# Mutations in a minibinder against a Bacillales group-specific protein

The target was a group-specific protein from Bacillales.

Target sequence: MYKQLSSGVKISITRSISTSFELYLASIGWDDNKFSMEEFMKIWQQYFTENAAWFDKVPQDVLLSQEFHEELAQKIDEVIAKILSEKPTKKQIDSIEKMQKKLGTNFTYECKAEAAYVEQQLKEQITKED

Starting binder sequence: MSEELRALMEELERALEESGLSPEKKRELREIGERLAAKAAREEAEMGEGDPTIRGRVRRSPYSPHILLILLIFIIAISQ

Co-folded model of the target and the binder:
């Protein structure tokens, strides 16, 4: 059932997962102690009902099938693992190091998405302190 | 079973009750949900000593029964 979906629908599913996961982690400040898979899932559900093309294009009988659920869960796990495993870029590392010296901060990050979050926070703090 | 799993099973029952699905389909989906909850309960008992970080929490099996149960409840709810 999932395999019968168009490439565009599958891409839409993947992007809805990745976008909402990064939004969720930003909303909790990447704090390990606040993380809840259930809360992430609720944010993703709200995101794709409002924004994602795939939601209207998957037939209801496919949505209710066990095969679709299992493949969707596998896709969620795959996308999340990829986000958490991508290394920060050299540009991100250099940019963050420069800003942290200026601000006297010492935020840590382990992946590209977390580095993007940290970089944004540092840029916002610099703008305020100008 | 944990309070979190019990709450999810209550949500499943509420979603099924409010759905327009046939009695046969509701029974089928409830059975799937019960199997997922049983598997999730076993995994909760096994995971108590695991890595508490975000990375550790998402390293569960690719077919985590918690993820599948949450998805099942959601799909039933939106099928109305």
């Amino acid at each position: 059932m999932y395999k019968q979906l168009s490439s565009g629908v599958k891409i839409s599913i993947t992007r809805s997962i990745s976008t909402s996961f990064e939004l969720y982690l930003a909303s909790i400040g990447w704090d390990d102690n606040k993380f809840s898979m259930e809360e992430f899932m609720k944010i993703w559900q709200q995101y794709f009902t409002e924004n994602a093309a795939w939601f209207d294009k998957v037939p209801q009988d496919v949505l209710l099938s066990q095969e679709f659920h299992e493949e969707l869960a596998q896709k969620i796990d795959e996308v999340i693992a990829k986000i958490l495993s991508e290394k920060p870029t050299k540009k991100q590392i250099d940019s963050i190091e420069k800003m942290q010296k200026k601000l006297g901060t010492n935020f840590t990050y382990e992946c590209k998405a977390e580095a993007a979050y940290v970089e944004q926070q540092l840029k916002e703090q610099i703008t305020k302190e100008d | 079973m944990s309070e979190e799993l019990r709450a999810l099973m209550e949500e499943l029952e509420r979603a099924l009750e409010e759905s327009g699905l046939s009695p046969e389909k509701k029974r089928e989906l409830r059975e799937i949900g019960e199997r997922l909850a049983a598997k999730a309960a076993r995994e909760e008992a096994e995971m108590g000593e695991g890595d508490p970080t975000i990375r550790g929490r998402v390293r569960r099996s690719p077919y985590s029964p918690h993820i599948l149960l949450i998805l099942l409840i959601f799909i039933i709810a939106i099928s109305q």

All structures and effects described here were predicted by a model and have not been verified by experiment.

## Trial 1: F74->I

F74->I, in binder helix 4, was predicted to bind more tightly than the starting design. Phenylalanine had rested on target Q45 and F48, whereas isoleucine met M41 and Q45. Binder I78 gained contact with target Q45 and F48, suggesting that the smaller side chain let the helix settle differently, and binder E11 formed a salt bridge with target K42. This variant became the current lead.

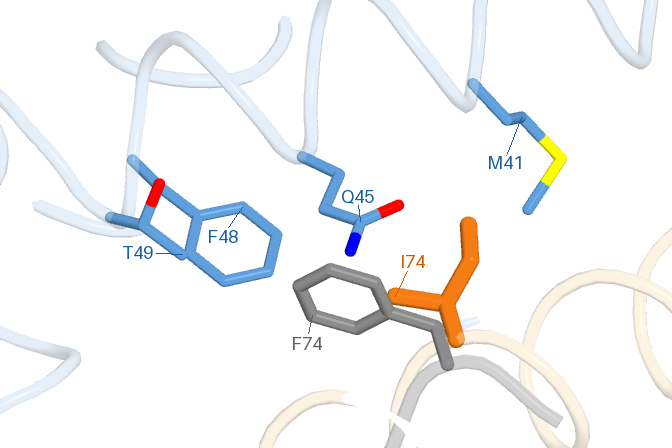
F74->I beside target M41, Q45, F48 and T49, with the old side chain gray, the new one orange and target residues blue. These views use one predicted model apiece and draw its polar contacts as dashes; some don't hold up in repeat predictions, and the text doesn't count them.

## Trial 2: I74->V

I74->V gave a far poorer predicted binder than the current lead and was discarded. Valine kept target Q45 but lost M41, and the salt bridge to target K42 disappeared. Isoleucine apparently offered enough reach without the bulk of phenylalanine.

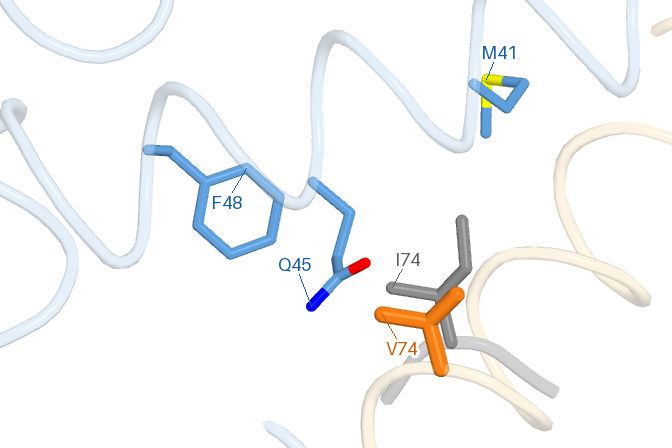
I74->V with target M41, Q45 and F48.

## Trial 3: R57->Q

R57->Q, in binder helix 3, was predicted to be neutral and was not kept. Glutamine still lay against target F35 but lacked arginine's hydrogen bonds to the backbone of target D32 and F35, which therefore seemed dispensable.

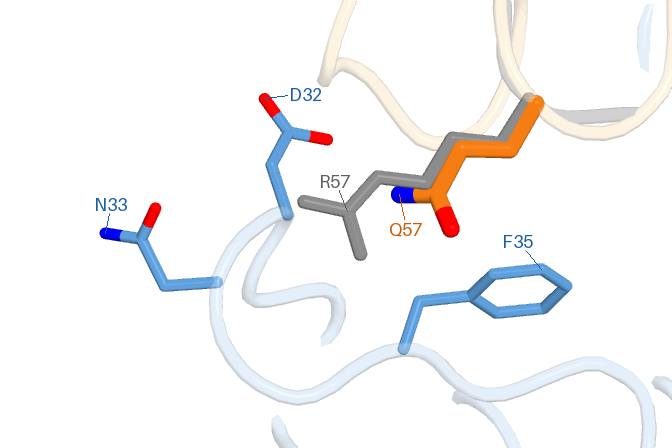
R57->Q near target D32, N33 and F35.

## Trial 4: R57->Y + S64->H + L71->D + I75->Y

R57->Y + S64->H + L71->D + I75->Y underperformed badly in silico and was rejected. The variant could not be placed reliably on the target, so its contacts were unknown. In the current lead, binder L71 sat among target M41, W44, H69, L72 and A73. Burying a charged aspartate in this largely nonpolar site would probably be costly, although its effect was not isolated.

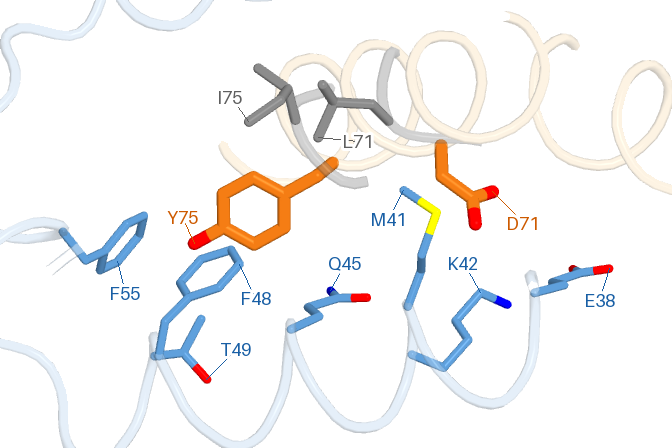
I75->Y and L71->D, laid onto the earlier design's pose, with target E38, M41, K42, Q45, F48, T49 and F55.

## Trial 5: L21->A

L21->A, in a binder loop, left predicted binding essentially unchanged. Leucine had only grazed target L64, so little seemed to be lost when alanine made no lasting contact. The current lead kept L21.

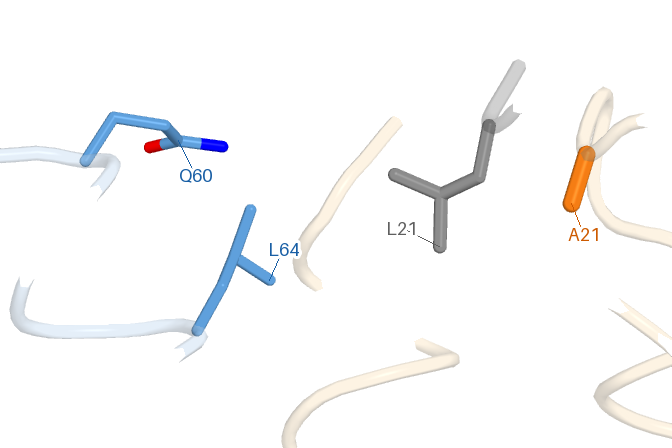
L21->A near target Q60 and L64.

## Trial 6: L8->S + R35->K + P52->I + L71->Q

L8->S + R35->K + P52->I + L71->Q was predicted to bind more weakly and was dropped. Binder Q71 retained only target H69, giving up M41, W44, L72 and A73, and the binder shifted on the target. Binder position 8 also lost target E38, while positions 35 and 52 had made little or no contact. Loss of nonpolar packing at position 71 was a plausible but unproven cause.

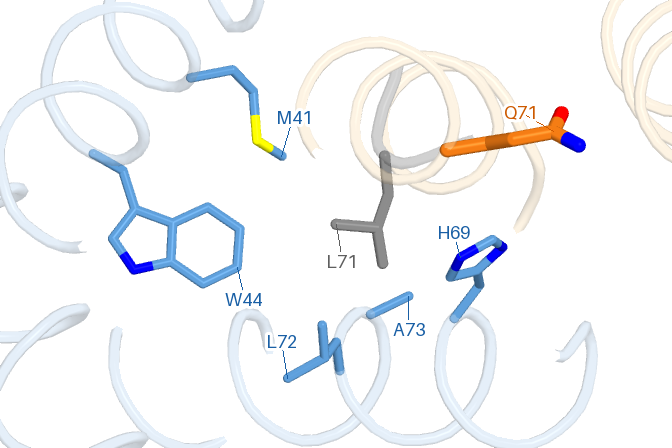
L71->Q with target M41, W44, H69, L72 and A73.

## Trial 7: I75->F

I75->F, in binder helix 4, was predicted to bind far more tightly. Isoleucine had touched target L63, L64 and H69. Phenylalanine gave up L64 but extended to target F48, W54 and L72, probably filling an aromatic pocket that isoleucine could not reach. The mutation joined F74->I in the current lead.

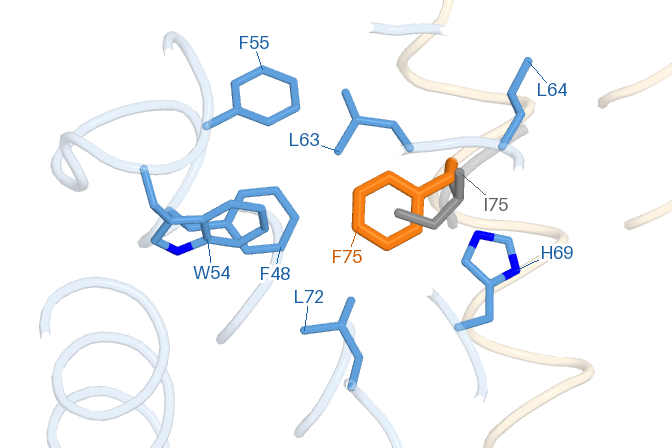
I75->F among target F48, W54, F55, L63, L64, H69 and L72.

## Trial 8: L71->I

L71->I, in binder helix 4, performed on a par with the current lead in silico and was not adopted. Isoleucine lost target W44 but preserved M41, H69, L72 and A73, suggesting that the site accepted different branching in a nonpolar side chain of the same size.

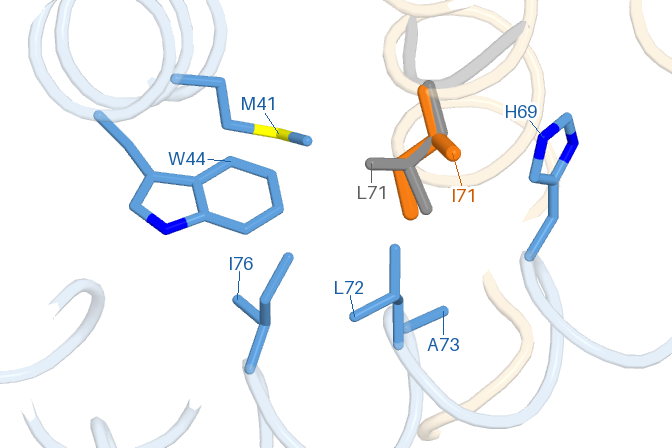
L71->I with target M41, W44, H69, L72, A73 and I76.

## Trial 9: I32->M + L68->F + L72->V + I78->M

I32->M + L68->F + L72->V + I78->M was predicted to be strongly deleterious and was set aside. Binder M32 leaned more fully on target Q66, and binder M78 added target T49 to Q45, F48 and F55. Binder positions 68 and 72 kept their partners. These modest changes did not explain so large a decline.

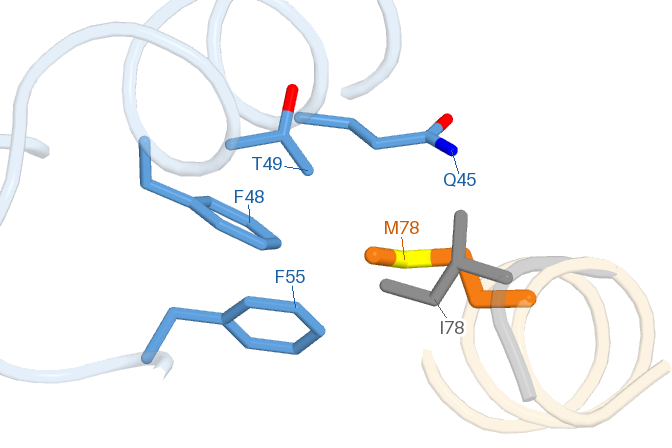
I78->M beside target Q45, F48, T49 and F55.

## Trial 10: I70->D

I70->D, in binder helix 4, yielded a poorer predicted binder and was rejected. Isoleucine had packed against target E38 and M41. Aspartate lost that packing and placed a negative charge near E38, so both repulsion and lost nonpolar contact may have contributed.

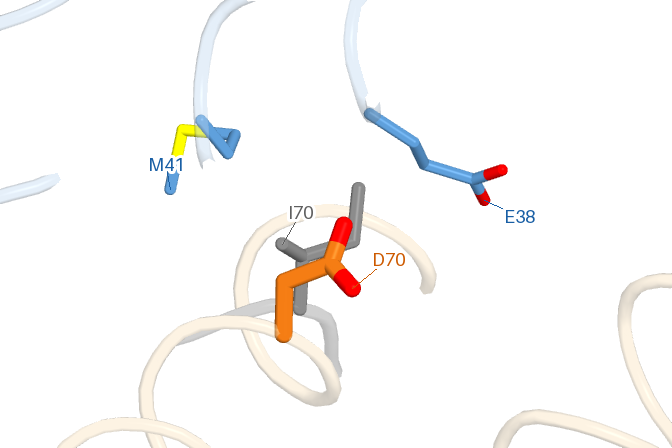
I70->D with target E38 and M41.

## Trial 11: S79->Q

S79->Q, near the end of binder helix 4, made no appreciable difference to predicted binding. It exchanged contact with target L64 for packing and a hydrogen bond with target Q60, apparently an even trade. Serine was retained.

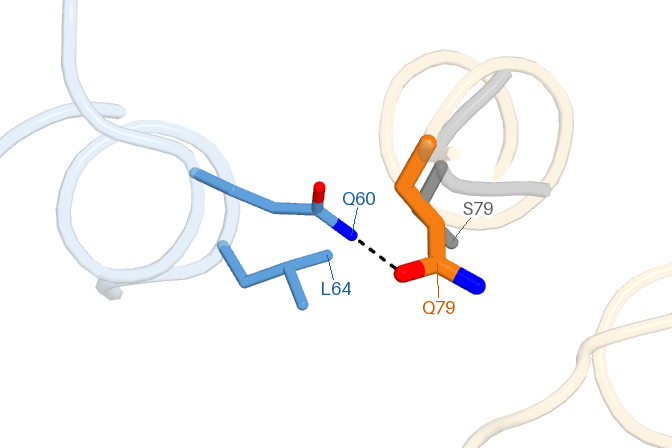
S79->Q near target Q60 and L64.

## Trial 12: I70->L

I70->L was predicted to be neutral, and the current lead stood. Leucine covered target E38 and M41 as isoleucine had. Together with the aspartate result, this suggested that nonpolar character mattered more here than exact shape.

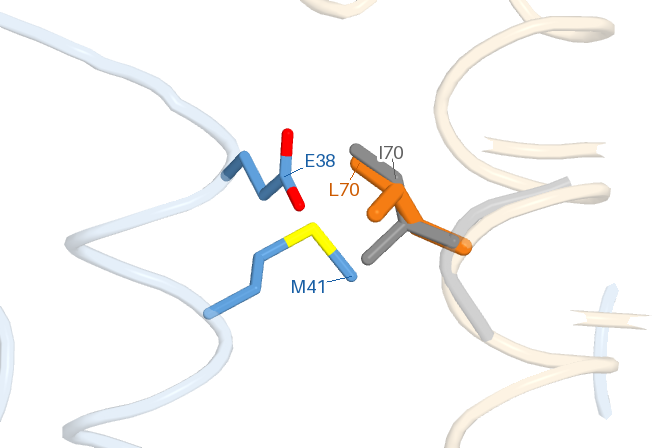
I70->L against target E38 and M41.

## Trial 13: T53->H + Y63->W + F75->W + I76->V

T53->H + Y63->W + F75->W + I76->V was predicted to bind much more weakly and was discarded. Binder W75 lost target F48, W54 and L72 and lay on L63, L64 and H69, perhaps because it was too large for the pocket. Binder H53 kept target D32, binder W63 gained target E70 and Q74, and binder V76 made no stable contact. Binder R55 and R57 also lost their hydrogen bonds to the target backbone, and no single mutation could be blamed.

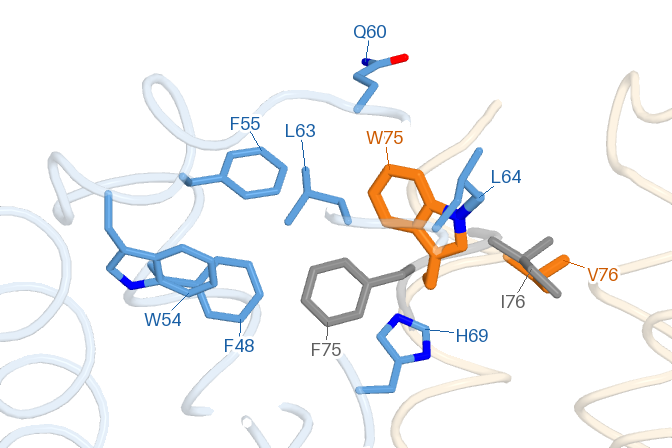
F75->W and I76->V with target F48, W54, F55, Q60, L63, L64 and H69.

## Trial 14: E11->W

E11->W, in binder helix 1, roughly matched the current lead in silico and was not kept. Glutamate had formed a salt bridge with target K42 while lying near the like-charged E38. Tryptophan packed on both, removing an attraction and a repulsion that may have offset each other.

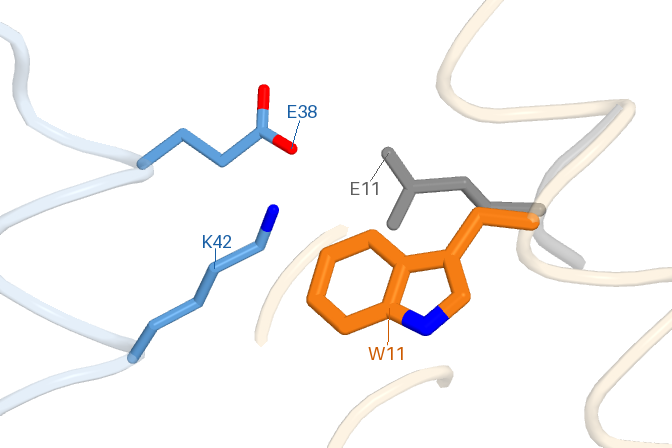
E11->W beside target E38 and K42.

## Trial 15: L68->F

L68->F, in binder helix 4, was a far poorer predicted binder and was rejected. Both side chains contacted target H69 and E70, so the contacts offered no clear explanation, though the ring may have been too bulky between the helices. This mutation alone could have accounted for the decline in trial 9.

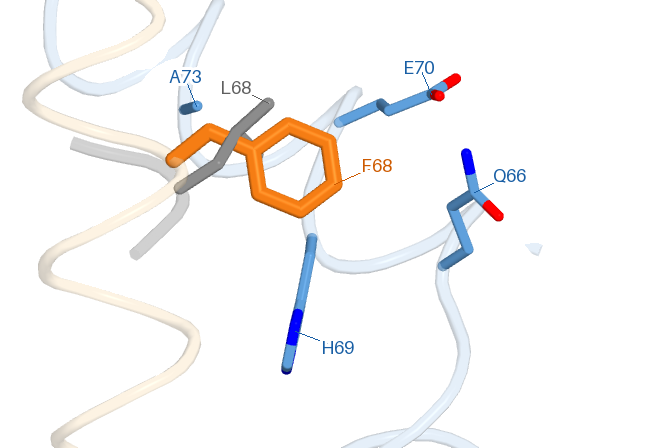
L68->F with target Q66, H69, E70 and A73.

## Trial 16: I67->M

I67->M, in binder helix 4, was predicted to bind about as tightly as the current lead. Methionine kept target M41 and A73 and also reached M37 and I76, a gain perhaps offset by the cost of ordering a flexible side chain. Isoleucine stayed.

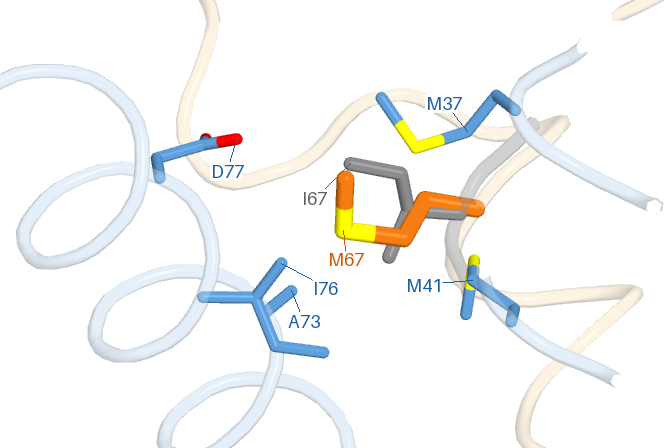
I67->M among target M37, M41, A73, I76 and D77.

## Trial 17: E49->P + R57->K + P62->A + I76->V

E49->P + R57->K + P62->A + I76->V outperformed the current lead in silico and replaced it. Binder K57 reproduced arginine's packing on target F35 and its hydrogen bonds to the backbone of D32 and F35. In the binder's loops, P49 made no lasting contact and A62 brushed target D77. Binder V76, like the isoleucine before it, only skimmed target L64. The contacts did not explain the gain; moving a proline between loops might have altered backbone preferences, but no mutation was tested alone.

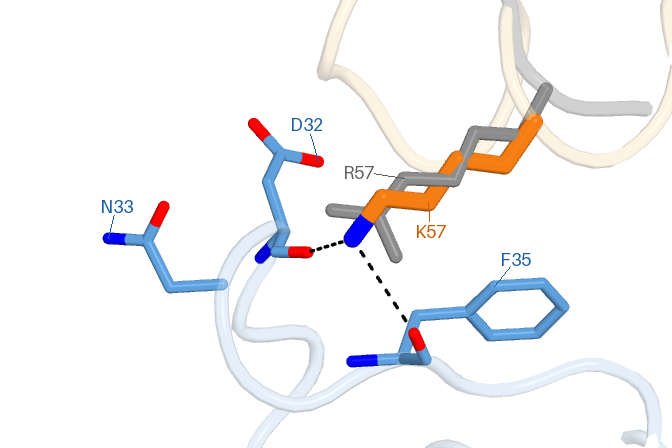
R57->K near target D32, N33 and F35.

## Trial 18: F75->Q

F75->Q was predicted to be neutral and was not carried forward. Glutamine lost the ring's contacts with target F48, W54 and L72 but formed hydrogen bonds to target H69 and the backbone of L63. Binder I74 meanwhile gained target W44 and F48. These interactions apparently compensated, so an aromatic ring was not the only way to satisfy this site.

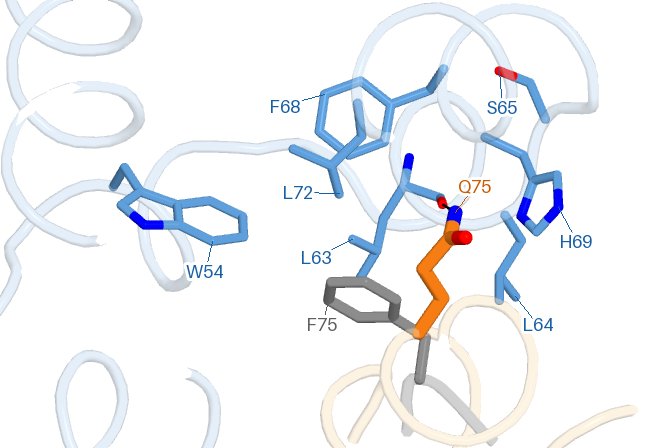
F75->Q with target W54, L63, L64, S65, F68, H69 and L72.

## Trial 19: L8->K + P52->N + K57->A + Y63->L

L8->K + P52->N + K57->A + Y63->L gave a comparable predicted binder, leaving the current lead in place. Binder K8 formed a salt bridge with target E38, and binder N52 lightly touched target D32 and F35. Binder A57 kept target F35 without lysine's hydrogen bonds, while binder position 63 traded target Q74 and D77 for E70. Gains and losses may have cancelled, or each may have been small.

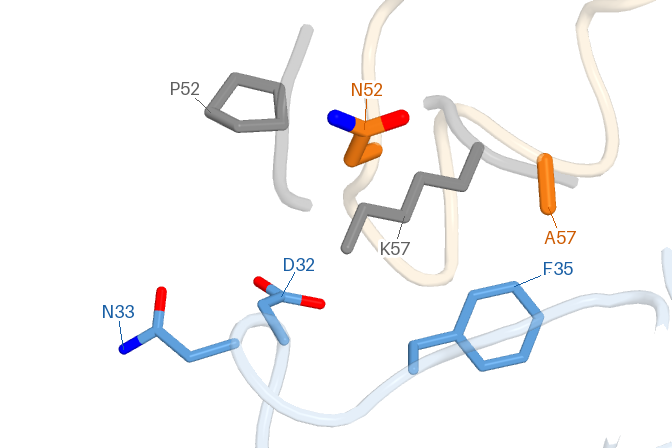
K57->A and P52->N beside target D32, N33 and F35.

## Final design: E49->P + R57->K + P62->A + F74->I + I75->F + I76->V

The best design overall came from trial 17 and included the mutations from trials 1 and 7. It was predicted to bind far more tightly than the starting design, with a confidently modelled interface.

Final binder sequence: MSEELRALMEELERALEESGLSPEKKRELREIGERLAAKAAREEAEMGPGDPTIRGKVRRSAYSPHILLILLIIFVAISQ

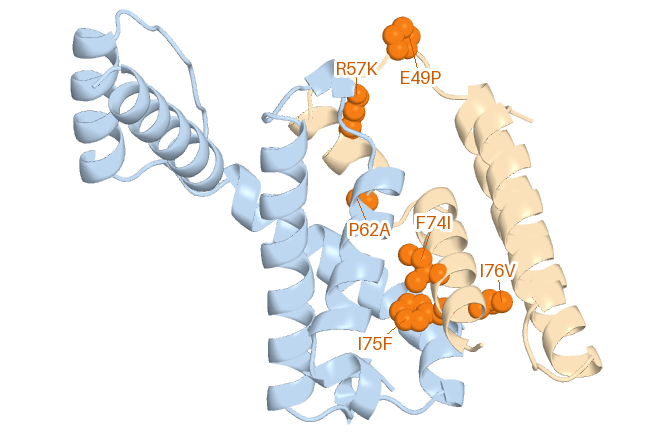
The final complex, with the target pale blue, the binder pale orange and side chains that differ from the start as orange spheres.

## What the predictions favored

The predictions favored a closely fitted, mostly nonpolar face on binder helix 4. At position 75, phenylalanine reaching target F48, W54 and L72 was much preferred to isoleucine, and a hydrogen-bonding glutamine did about as well as phenylalanine. Position 74 favored isoleucine against target M41 and Q45. Leucine and isoleucine both suited position 71, between target M41 and A73, and position 70, beside target E38 and M41. Position 67 accepted isoleucine or methionine. Binder L68, on target H69 and E70, and binder I78, on target F48 and F55, extended this face.

Binder helix 3 supplied a second patch, where I54 and V58 covered target F35 and L84 and binder R55 paired with target E110, although these positions were never varied. Binder position 57 kept contact with target F35 as arginine, lysine, glutamine or alanine, and its hydrogen bonds appeared optional.

The predictions disfavored phenylalanine at binder position 68, valine or phenylalanine at 74, and aspartate at 70. Polar or charged residues at 71 and rings larger than phenylalanine at 75 also looked unfavorable, but were seen only alongside other mutations. Added contacts at positions 11, 67 and 79 brought no predicted benefit.